# Substitutions in an antibody Fv against a NIPSNAP family protein

The target was a NIPSNAP family protein from Solirubrobacter: MLYLYANVKIEYGRLPAFNEAMVTVKRVMEANGWRLVGGWMTLVGDLHEVHDVWEVEDANAVPTAFAAAYQDPDFVQAAEALSKIIDREVLSLVTKTPYSP

The starting Fv, numbered sequentially along each chain, was: VH: DVQLQESGPSLVKPSQTLSLTCSVTGDSVKSGFWSWIRKFPGNRLEYMGFVAHNGFPHYNPSLKSRISITRDTSKNQYYLDLNSVTTEDTATYYCANLDLDYWGQGTLVTVSA VL: DIVLTQSPATLSVTPGNSVSLSCRASQSVGNRLHWYQQKSHESPRLLIKYASTLESGIPSRFSGSGSGTDFTLSINSVETEDFGMYFCQQSQSAIYTFGGGTKLEIK

Predicted starting complex, target first:
Amino acid sequence: MLYLYANVKIEYGRLPAFNEAMVTVKRVMEANGWRLVGGWMTLVGDLHEVHDVWEVEDANAVPTAFAAAYQDPDFVQAAEALSKIIDREVLSLVTKTPYSP
Amino acid sequence: DVQLQESGPSLVKPSQTLSLTCSVTGDSVKSGFWSWIRKFPGNRLEYMGFVAHNGFPHYNPSLKSRISITRDTSKNQYYLDLNSVTTEDTATYYCANLDLDYWGQGTLVTVSA
Amino acid sequence: DIVLTQSPATLSVTPGNSVSLSCRASQSVGNRLHWYQQKSHESPRLLIKYASTLESGIPSRFSGSGSGTDFTLSINSVETEDFGMYFCQQSQSAIYTFGGGTKLEIK
């Protein structure tokens, strides 16, 4: 079991639009084998920064789920909207540390 | 004031690759999704596919093994390659954004021996 | 594929009169039906999005209605600049399809 860590920097003032689009993204990605473990927003530090952690089966589950998601018109619309409001996105494929719950 | 402009050859021989460029001004190709559409003689429009902001493409299944849509963010351009063309690929080719509210002027490509 | 059937193929009208153009989908597209105008030697121009939302800069004599499978573009008091081709397009599928078009011409 692997985890996809998404570190997303969003344009100032666009968090409501981001949250709205992510409703669709979450639904479609979970229909395609991902599971959102949690999402966190920076309270102190770099504002308008979001940290999402997804559980994925293996490394192949990442491109496979995206290929399926791009067949969904709701996902395409949401992903395109996100592409216009995200300043930077870094995706890391990670595993749990031994001390993680 | 987003503007798109197609460029490329107007004549391609059968079995060759049709290659077109879309130059984008007023917006960045690394933001948004970018489309190719063609219009056949007789006014039939066909959506060919798009390339996402991160380079991931999505193609019309009717073209699947022949089509490639790519981008170069440093030149702010995206491209259409259509392999193994026949005379049935003769059409006016348009670039556009995903929502199809911004279109290029169109370029007529004729496939002829 | 979702097939869009436009009727009539050609519509002749005297300027000042009103017209309605039909688009039928082979399966439900909800409200994801859009209308375009294309004049000779020009690119398509978006008129109506999501069945009934007028695009910015489009004259208010244009309106759209319908949902599901049956859609109508209406032009109230046609002007000479309105003559040309009209296409519907669906975005219910990630691969869009277009109708065959209606030619609006002067009577």
């Amino acid at each position: 079991m692997l985890y996809l860590y998404a570190n997303v920097k969003i344009e100032y003032g666009r968090l409501p639009a981001f949250n709205e689009a992510m409703v669709t993204v979450k639904r479609v990605m979970e229909a395609n084998g991902w599971r959102l473990v949690g999402g966190w927003m920076t309270l102190v530090g770099d504002l308008h920064e979001v940290h999402d952690v997804w559980e994925v089966e293996d490394a192949n589950a990442v491109p496979t789920a995206f290929a399926a998601a791009y067949q969904d018109p709701d996902f395409v619309q949401a992903a395109e909207a996100l592409s216009k409001i995200i300043d930077r996105e870094v995706l890391s494929l990670v595993t749990k540390t031994p001390y993680s719950p | 004031d987003v503007q798109l402009q197609e460029s490329g050859p107007s004549l391609v021989k059968p079995s060759q690759t049709l290659s077109l460029t879309c130059s984008v001004t007023g917006d960045s190709v690394k933001s948004g999704f970018w489309s190719w559409i063609r219009k056949f003689p007789g006014n039939r429009l066909e959506y060919m596919g798009f390339v996402a902001h991160n380079g991931f493409p999505h193609y019309n299944p009717s073209l699947k093994s022949r089509i490639s849509i790519t981008r170069d963010t440093s030149k702010n351009q995206y491209y259409l390659d259509l392999n193994s063309v026949t005379t049935e690929d003769t059409a006016t080719y348009y670039c556009a954004n995903l929502d199809l509210d911004y279109w290029g002027q169109g370029t007529l490509v004729t496939v002829s021996a | 594929d979702i097939v869009l059937t436009q009727s009539p193929a050609t519509l002749s009208v005297t300027p000042g009169n009103s017209v309605s153009l039909s688009c039928r989908a082979s399966q439900s597209v909800g409200n994801r039906l859009h209308w375009y105008q294309q004049k000779s030697h020009e690119s398509p121009r978006l008129l109506i999005k999501y069945a009934s939302t007028l695009e910015s800069g489009i004259p208010s004599r244009f309106s759209g209605s319908g949902s599901g499978t049956d859609f109508t573009l209406s032009i109230n008091s046609v002007e000479t600049e309105d003559f040309g081709m009209y296409f519907c397009q669906q975005s219910q599928s990630a691969i869009y399809t277009f109708g065959g078009g209606t030619k609006l011409e002067i009577k």

All structures and binding effects described here were predicted by computation, and none was measured in a laboratory.

## Step 1

Heavy histidine 53 went to phenylalanine and light arginine 32 to lysine. The histidine had rested against target Ser83, and the arginine had formed a salt bridge with target Asp74. Predicted binding was far weaker. No reliable complex emerged, so either substitution could have been responsible.

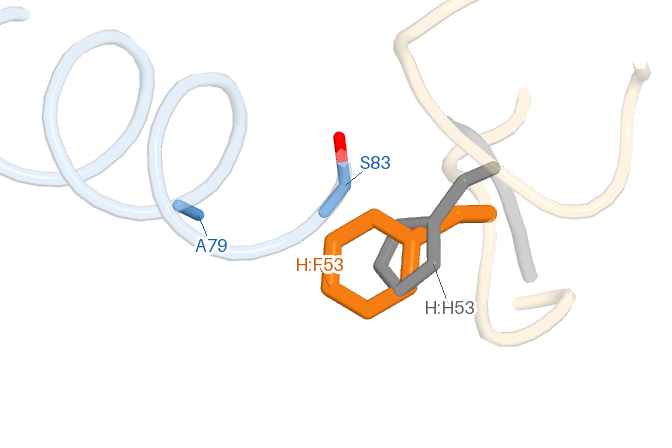
Heavy histidine 53 (gray) to phenylalanine (orange), with target Ala79 and Ser83 in blue. Throughout, dashed lines are the polar contacts of just the one model drawn; only those that persist from model to model count as bonds in the text.

## Step 2

Light serine 91 became threonine and light serine 93 asparagine; both serines had only grazed target Pro73. Predicted binding was essentially unchanged, and the starting design was kept. The threonine still grazed target Pro73 and the asparagine brushed target Gln71, probably too lightly to matter.

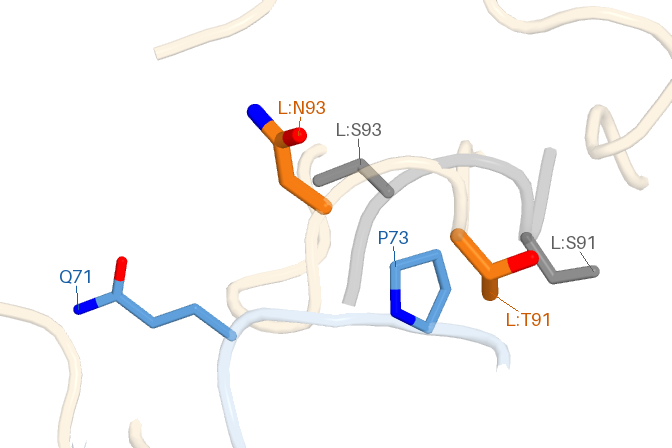
Light serine 91 to threonine and serine 93 to asparagine, with target Gln71 and Pro73.

## Step 3

The heavy chain took three substitutions: tryptophan 34 to arginine, asparagine 54 to aspartate and leucine 98 to phenylalanine. The tryptophan had no steady target contact, the asparagine had brushed target Tyr70, and the leucine had lain against target Val76 and Glu80.

The result was a predicted gain, and all three were carried forward. Heavy Phe98, in CDR-H3, kept the leucine's partners, while the other two made no steady contact. Light Arg32 gained packing against target Pro73 and a hydrogen bond to target Gln77. Target Val76 traded heavy Phe33 and Phe50 for light Ala94, and heavy Phe56 left target Tyr70. The larger ring may have reseated the Fv on this helical surface, but its effect was not isolated.

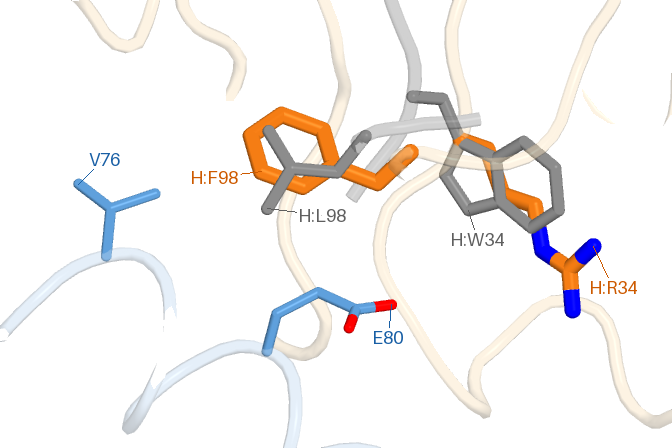
Heavy leucine 98 to phenylalanine and tryptophan 34 to arginine, with target Val76 and Glu80.

## Step 4

This step changed heavy serine 31 to alanine, heavy histidine 53 to tyrosine and light serine 91 to tyrosine. On the target, the first had skimmed Ser83 and Lys84, the second had packed against Ser83, and the third had grazed Pro73. A large predicted loss followed, with no dependable binding geometry. As in step 1, a bigger ring at heavy 53 may have crowded target Ser83.

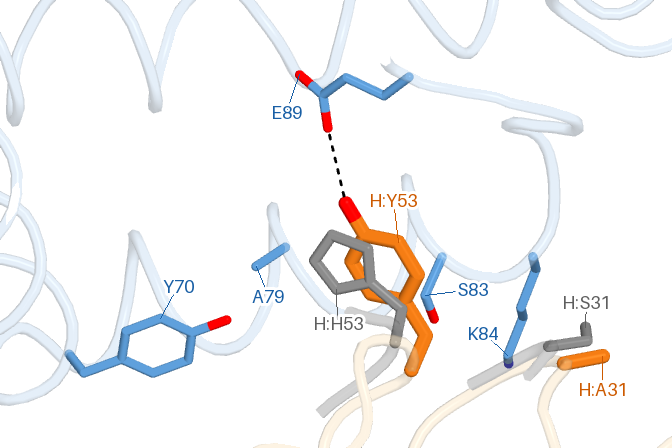
Heavy histidine 53 to tyrosine and serine 31 to alanine, with target Tyr70, Ser83 and Lys84.

## Step 5

Heavy phenylalanine 98 went to glutamate and light alanine 94 to tyrosine. Both had touched target Val76, and the phenylalanine also target Glu80. Predicted binding was much weaker, and the Fv could not be placed reliably. A carboxylate near target Glu80 would plausibly be repelled, although the tyrosine's bulk could also have interfered.

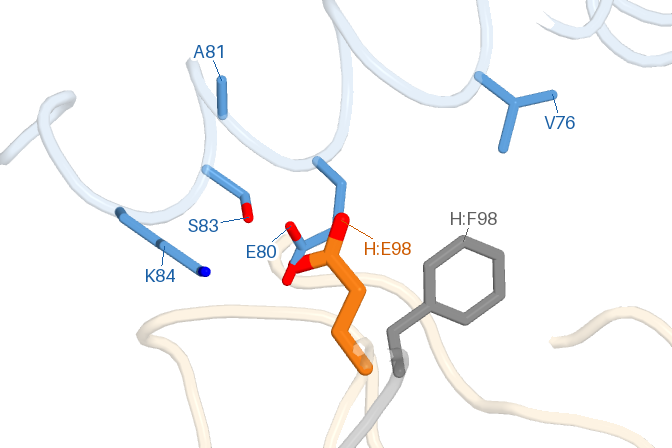
Heavy phenylalanine 98 to glutamate, overlaid on the earlier pose, with target Val76 and Glu80.

## Step 6

Heavy serine 31, at the edge of target Ser83 and Lys84, became asparagine, and light tyrosine 50, just reaching target Gln77, became histidine. Predicted binding was weaker. The asparagine kept the same faint contacts, the histidine made no steady ones, and light Arg32 lost its hydrogen bond to target Gln77, which may explain the decline.

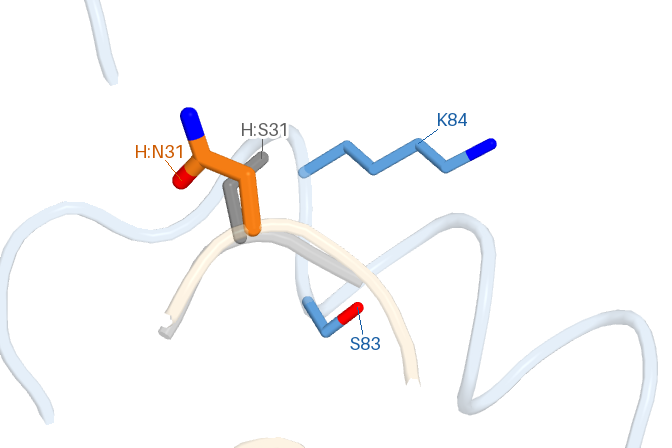
Heavy serine 31 to asparagine, with target Ser83 and Lys84.

## Step 7

The substitutions were heavy aspartate 101 to glutamate, light tyrosine 50 to glycine and light alanine 94 to serine. The aspartate had no steady target partner, the tyrosine had brushed target Gln77, and the alanine had sat against target Val76. Together they gave a predicted loss.

Of the three, only the serine held a contact, with target Gln71. CDR-H2 gained packing, but heavy Phe33 lost its backbone hydrogen bond to target Glu80, and light Arg32 let go of target Pro73 and Gln77. The new packing apparently did not compensate.

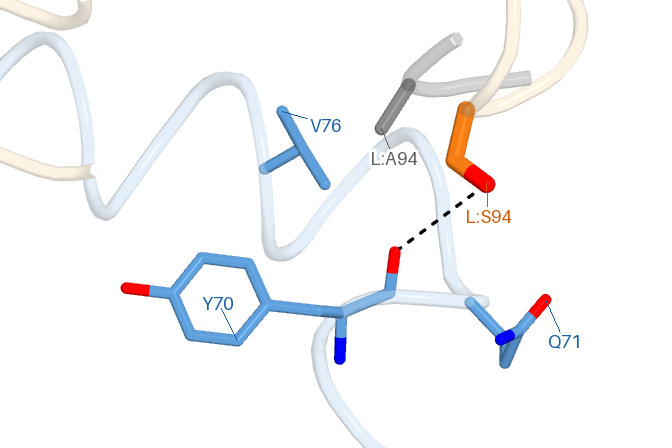
Light alanine 94 to serine, with target Tyr70, Gln71 and Val76.

## Step 8

In CDR-H1, heavy glycine 32 went to arginine and heavy phenylalanine 33 to tryptophan. They had made backbone hydrogen bonds to target Ser83 and Glu80, respectively, and the ring had covered target Tyr70, Ala79, Glu80 and Ser83. The predicted loss was large, leaving no trustworthy complex. This stretch probably lay too close to the target helix to accept so much bulk.

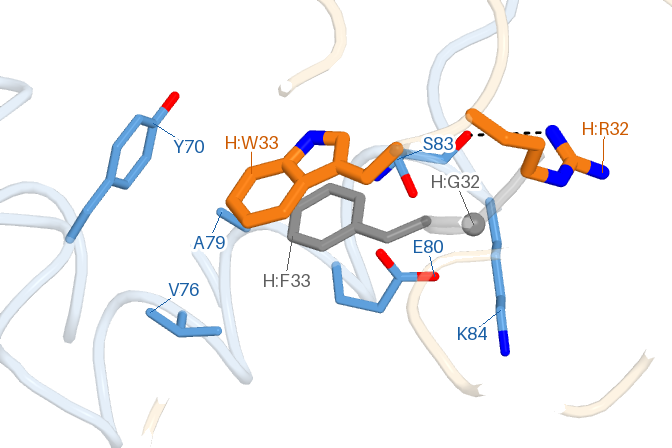
Heavy glycine 32 to arginine and phenylalanine 33 to tryptophan, with target Tyr70, Glu80 and Ser83.

## Step 9

Heavy serine 31 went to arginine and light alanine 94 to lysine. The serine had skimmed target Ser83 and Lys84, and the alanine had packed against target Val76. Predicted binding was stronger, making this the best design so far.

Heavy Arg31 formed salt bridges with target Glu11 and Asp87, lay against target Lys84 and hydrogen-bonded to that residue's backbone. Light Lys94 made only glancing contacts. Heavy Phe33 lost its hydrogen bond to target Glu80, and heavy Phe50 left target Tyr70. The likeliest explanation was a long cationic side chain reaching acids that serine could not, though neither substitution was tested alone.

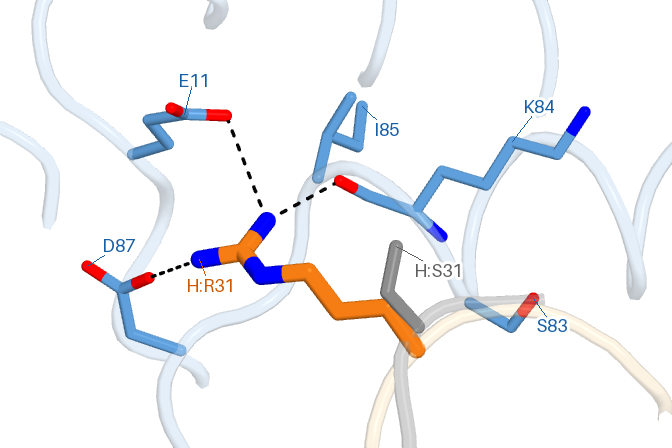
Heavy serine 31 to arginine, with target Glu11, Lys84 and Asp87.

## Step 10

Next came heavy arginine 31 to tryptophan, heavy glycine 32 to alanine and light lysine 94 to alanine. On the target, the arginine had bridged Glu11 and Asp87, the glycine had hydrogen-bonded to Ser83, and the lysine had brushed Tyr70, Gln71 and Val76. Predicted binding was far weaker, with no well-defined arrangement. Tryptophan cannot form salt bridges, and even a methyl group at heavy 32 may have disturbed the loop.

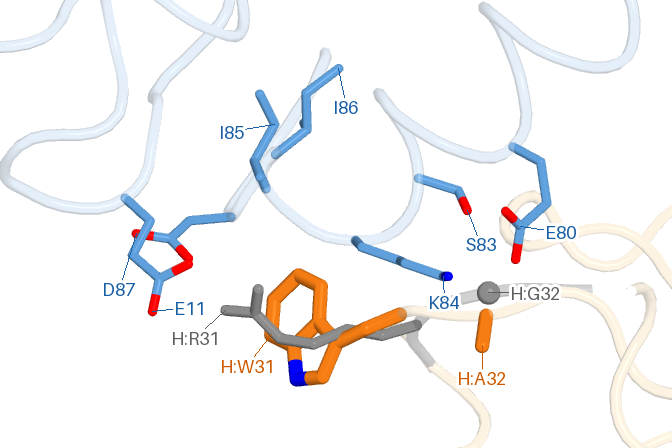
Heavy arginine 31 to tryptophan and glycine 32 to alanine, overlaid on the earlier pose, with target Glu11, Ser83 and Asp87.

## Step 11

Heavy phenylalanine 33, spanning target Tyr70, Ala79, Glu80 and Ser83, became isoleucine, and light glutamine 92, grazing target Pro73, became phenylalanine. This brought a large predicted loss and no reliable placement. Branched isoleucine may have been a poor replacement for a flat ring, but the light substitution could not be excluded.

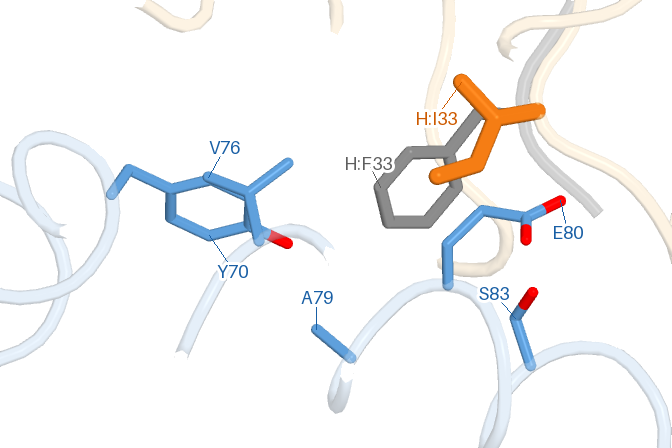
Heavy phenylalanine 33 to isoleucine, overlaid on the earlier pose, with target Tyr70, Ala79, Glu80 and Ser83.

## Step 12

Heavy arginine 31 went to glutamate and light tyrosine 50 to glutamine. The arginine had engaged target Glu11, Lys84 and Asp87, while the tyrosine had just reached target Gln77. Predicted binding was much weaker. The glutamate merely brushed target Ser83, and the glutamine had no steady partner. Reversing the charge beside two target acids probably turned attraction into repulsion.

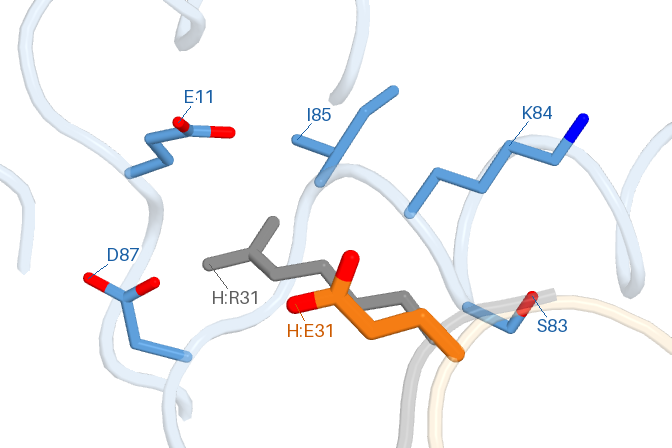
Heavy arginine 31 to glutamate, with target Glu11, Ser83 and Asp87.

## Step 13

Three heavy residues changed: arginine 31 to serine, phenylalanine 33 to methionine and phenylalanine 98 to alanine. The arginine had paired with target Glu11 and Asp87, and the rings together had covered target Tyr70, Val76, Ala79, Glu80 and Ser83. The outcome was a predicted loss.

The salt bridges vanished, the methionine kept its packing except against target Glu80, and the alanine held only that glutamate. Heavy Gly32 and His53 also lost their hold on target Ser83. Several lost contacts probably outweighed fresh packing elsewhere in CDR-H2.

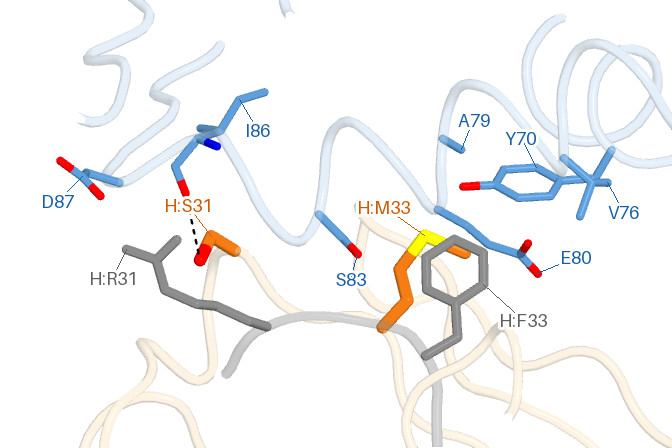
Heavy arginine 31 to serine and phenylalanine 33 to methionine, with target Tyr70, Ala79 and Ser83.

## Step 14

This step combined heavy histidine 58 to leucine, light arginine 32 to lysine and light glutamine 92 to lysine. On the target, the histidine had packed against Tyr70, the arginine had held Pro73 and Asp74, and the glutamine had grazed Pro73. Predicted binding held about level, and the best design so far stayed.

All three new residues touched the target only faintly, and heavy Arg31 lost its bridge to target Asp87. New heavy-chain packing against target Val76 and Tyr70 may have compensated. Tolerance of light Lys32 here pointed to heavy Phe53 as the likelier problem in step 1.

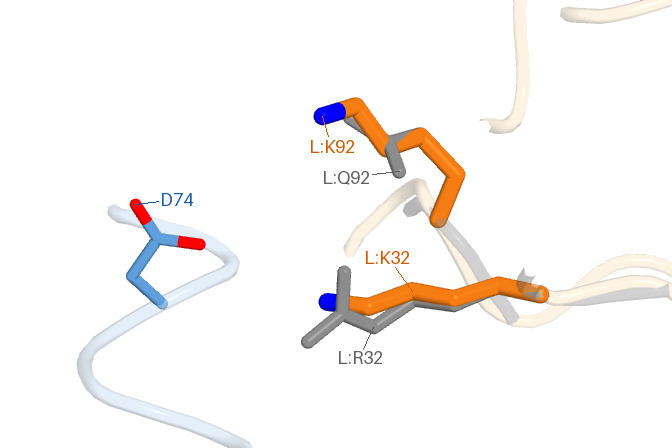
Light arginine 32 and glutamine 92 to lysine, with target Asp74 and the old binder overlaid on the new pose.

## Step 15

Heavy arginine 31 became valine, light serine 91 tyrosine and light lysine 94 asparagine. The arginine had bridged target Glu11 and Asp87, the serine had grazed target Pro73, and the lysine had brushed target Tyr70, Gln71 and Val76. Predicted binding was far weaker.

The valine kept only packing against target Lys84. The tyrosine met target Gln77 and the asparagine hydrogen-bonded to target Gln71, but these additions apparently could not replace the salt bridges.

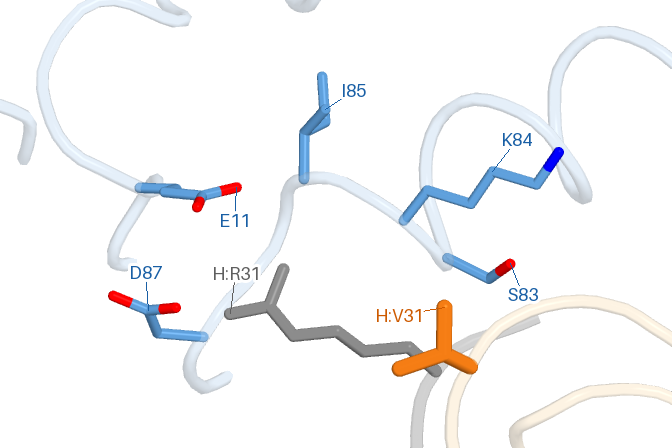
Heavy arginine 31 to valine, with target Glu11, Lys84 and Asp87.

## Step 16

The heavy substitutions were arginine 31 to tyrosine, glycine 32 to tyrosine and alanine 52 to valine. The arginine had bound target Glu11 and Asp87, the glycine had hydrogen-bonded to target Ser83, and the alanine had skimmed target Tyr70. A large predicted loss resulted, without a credible complex. Lost charge and crowding in CDR-H1 were both plausible causes.

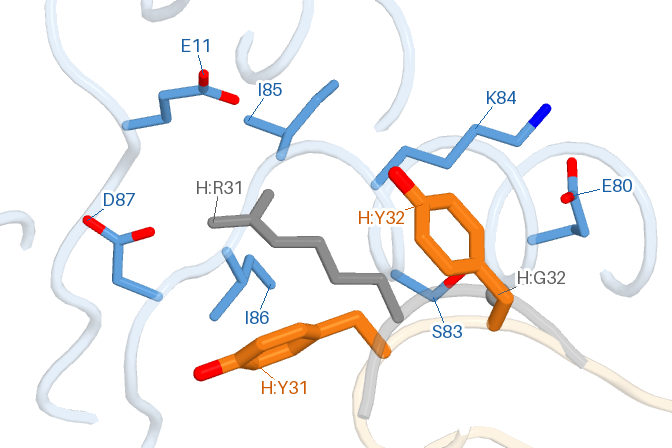
Heavy arginine 31 and glycine 32 to tyrosine, with target Glu11, Ser83 and Asp87.

## Step 17

Heavy glycine 32, hydrogen-bonded to target Ser83, went to threonine, and heavy phenylalanine 33, lying across target Tyr70, Ala79, Glu80 and Ser83, went to methionine. Predicted binding was much weaker, and the Fv's position was uncertain. Because the same methionine had allowed a defined complex in step 13, suspicion fell mainly on the threonine.

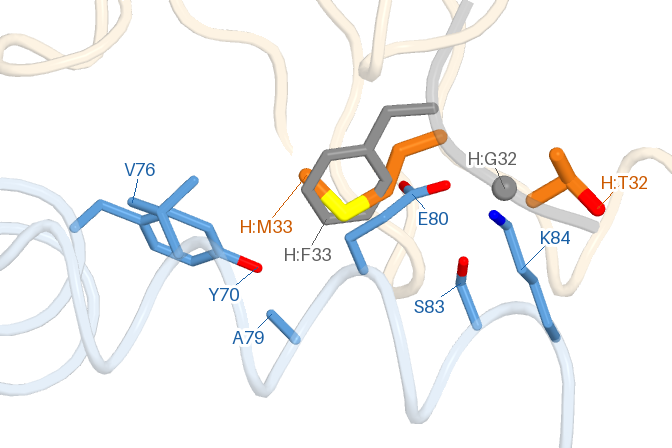
Heavy glycine 32 to threonine and phenylalanine 33 to methionine, with target Tyr70, Glu80 and Ser83.

## The final design and what the target favored

The best design overall came from step 9: VH: DVQLQESGPSLVKPSQTLSLTCSVTGDSVKRGFRSWIRKFPGNRLEYMGFVAHDGFPHYNPSLKSRISITRDTSKNQYYLDLNSVTTEDTATYYCANFDLDYWGQGTLVTVSA VL: DIVLTQSPATLSVTPGNSVSLSCRASQSVGNRLHWYQQKSHESPRLLIKYASTLESGIPSRFSGSGSGTDFTLSINSVETEDFGMYFCQQSQSKIYTFGGGTKLEIK

It carried heavy Arg31, Arg34, Asp54 and Phe98, plus light Lys94. Its interface was modelled with confidence, and its predicted binding was far stronger than the starting design's.

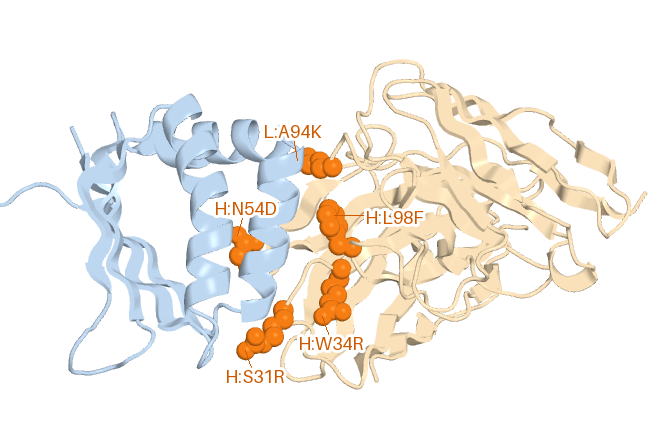
The final complex, with the target pale blue, the binder pale orange and side chains that differ from the start as orange spheres.

The predictions favored an interface led by the heavy chain. At heavy 31 they preferred arginine, long and positive enough to pair with target Glu11 and Asp87. They also favored glycine at heavy 32 and histidine at heavy 53 beside target Ser83, with phenylalanines at heavy 33 and 98 covering the helical surface. Heavy His58 against target Tyr70 and light Arg32 against target Pro73 and Asp74 supplied contacts that seemed more replaceable.

The predictions disfavored any side chain at heavy 32, larger rings at heavy 53, glutamate at heavy 31 or 98, and replacement of heavy Phe33 or light Tyr50. Each of these came with other substitutions, so the individual preferences remain inferences.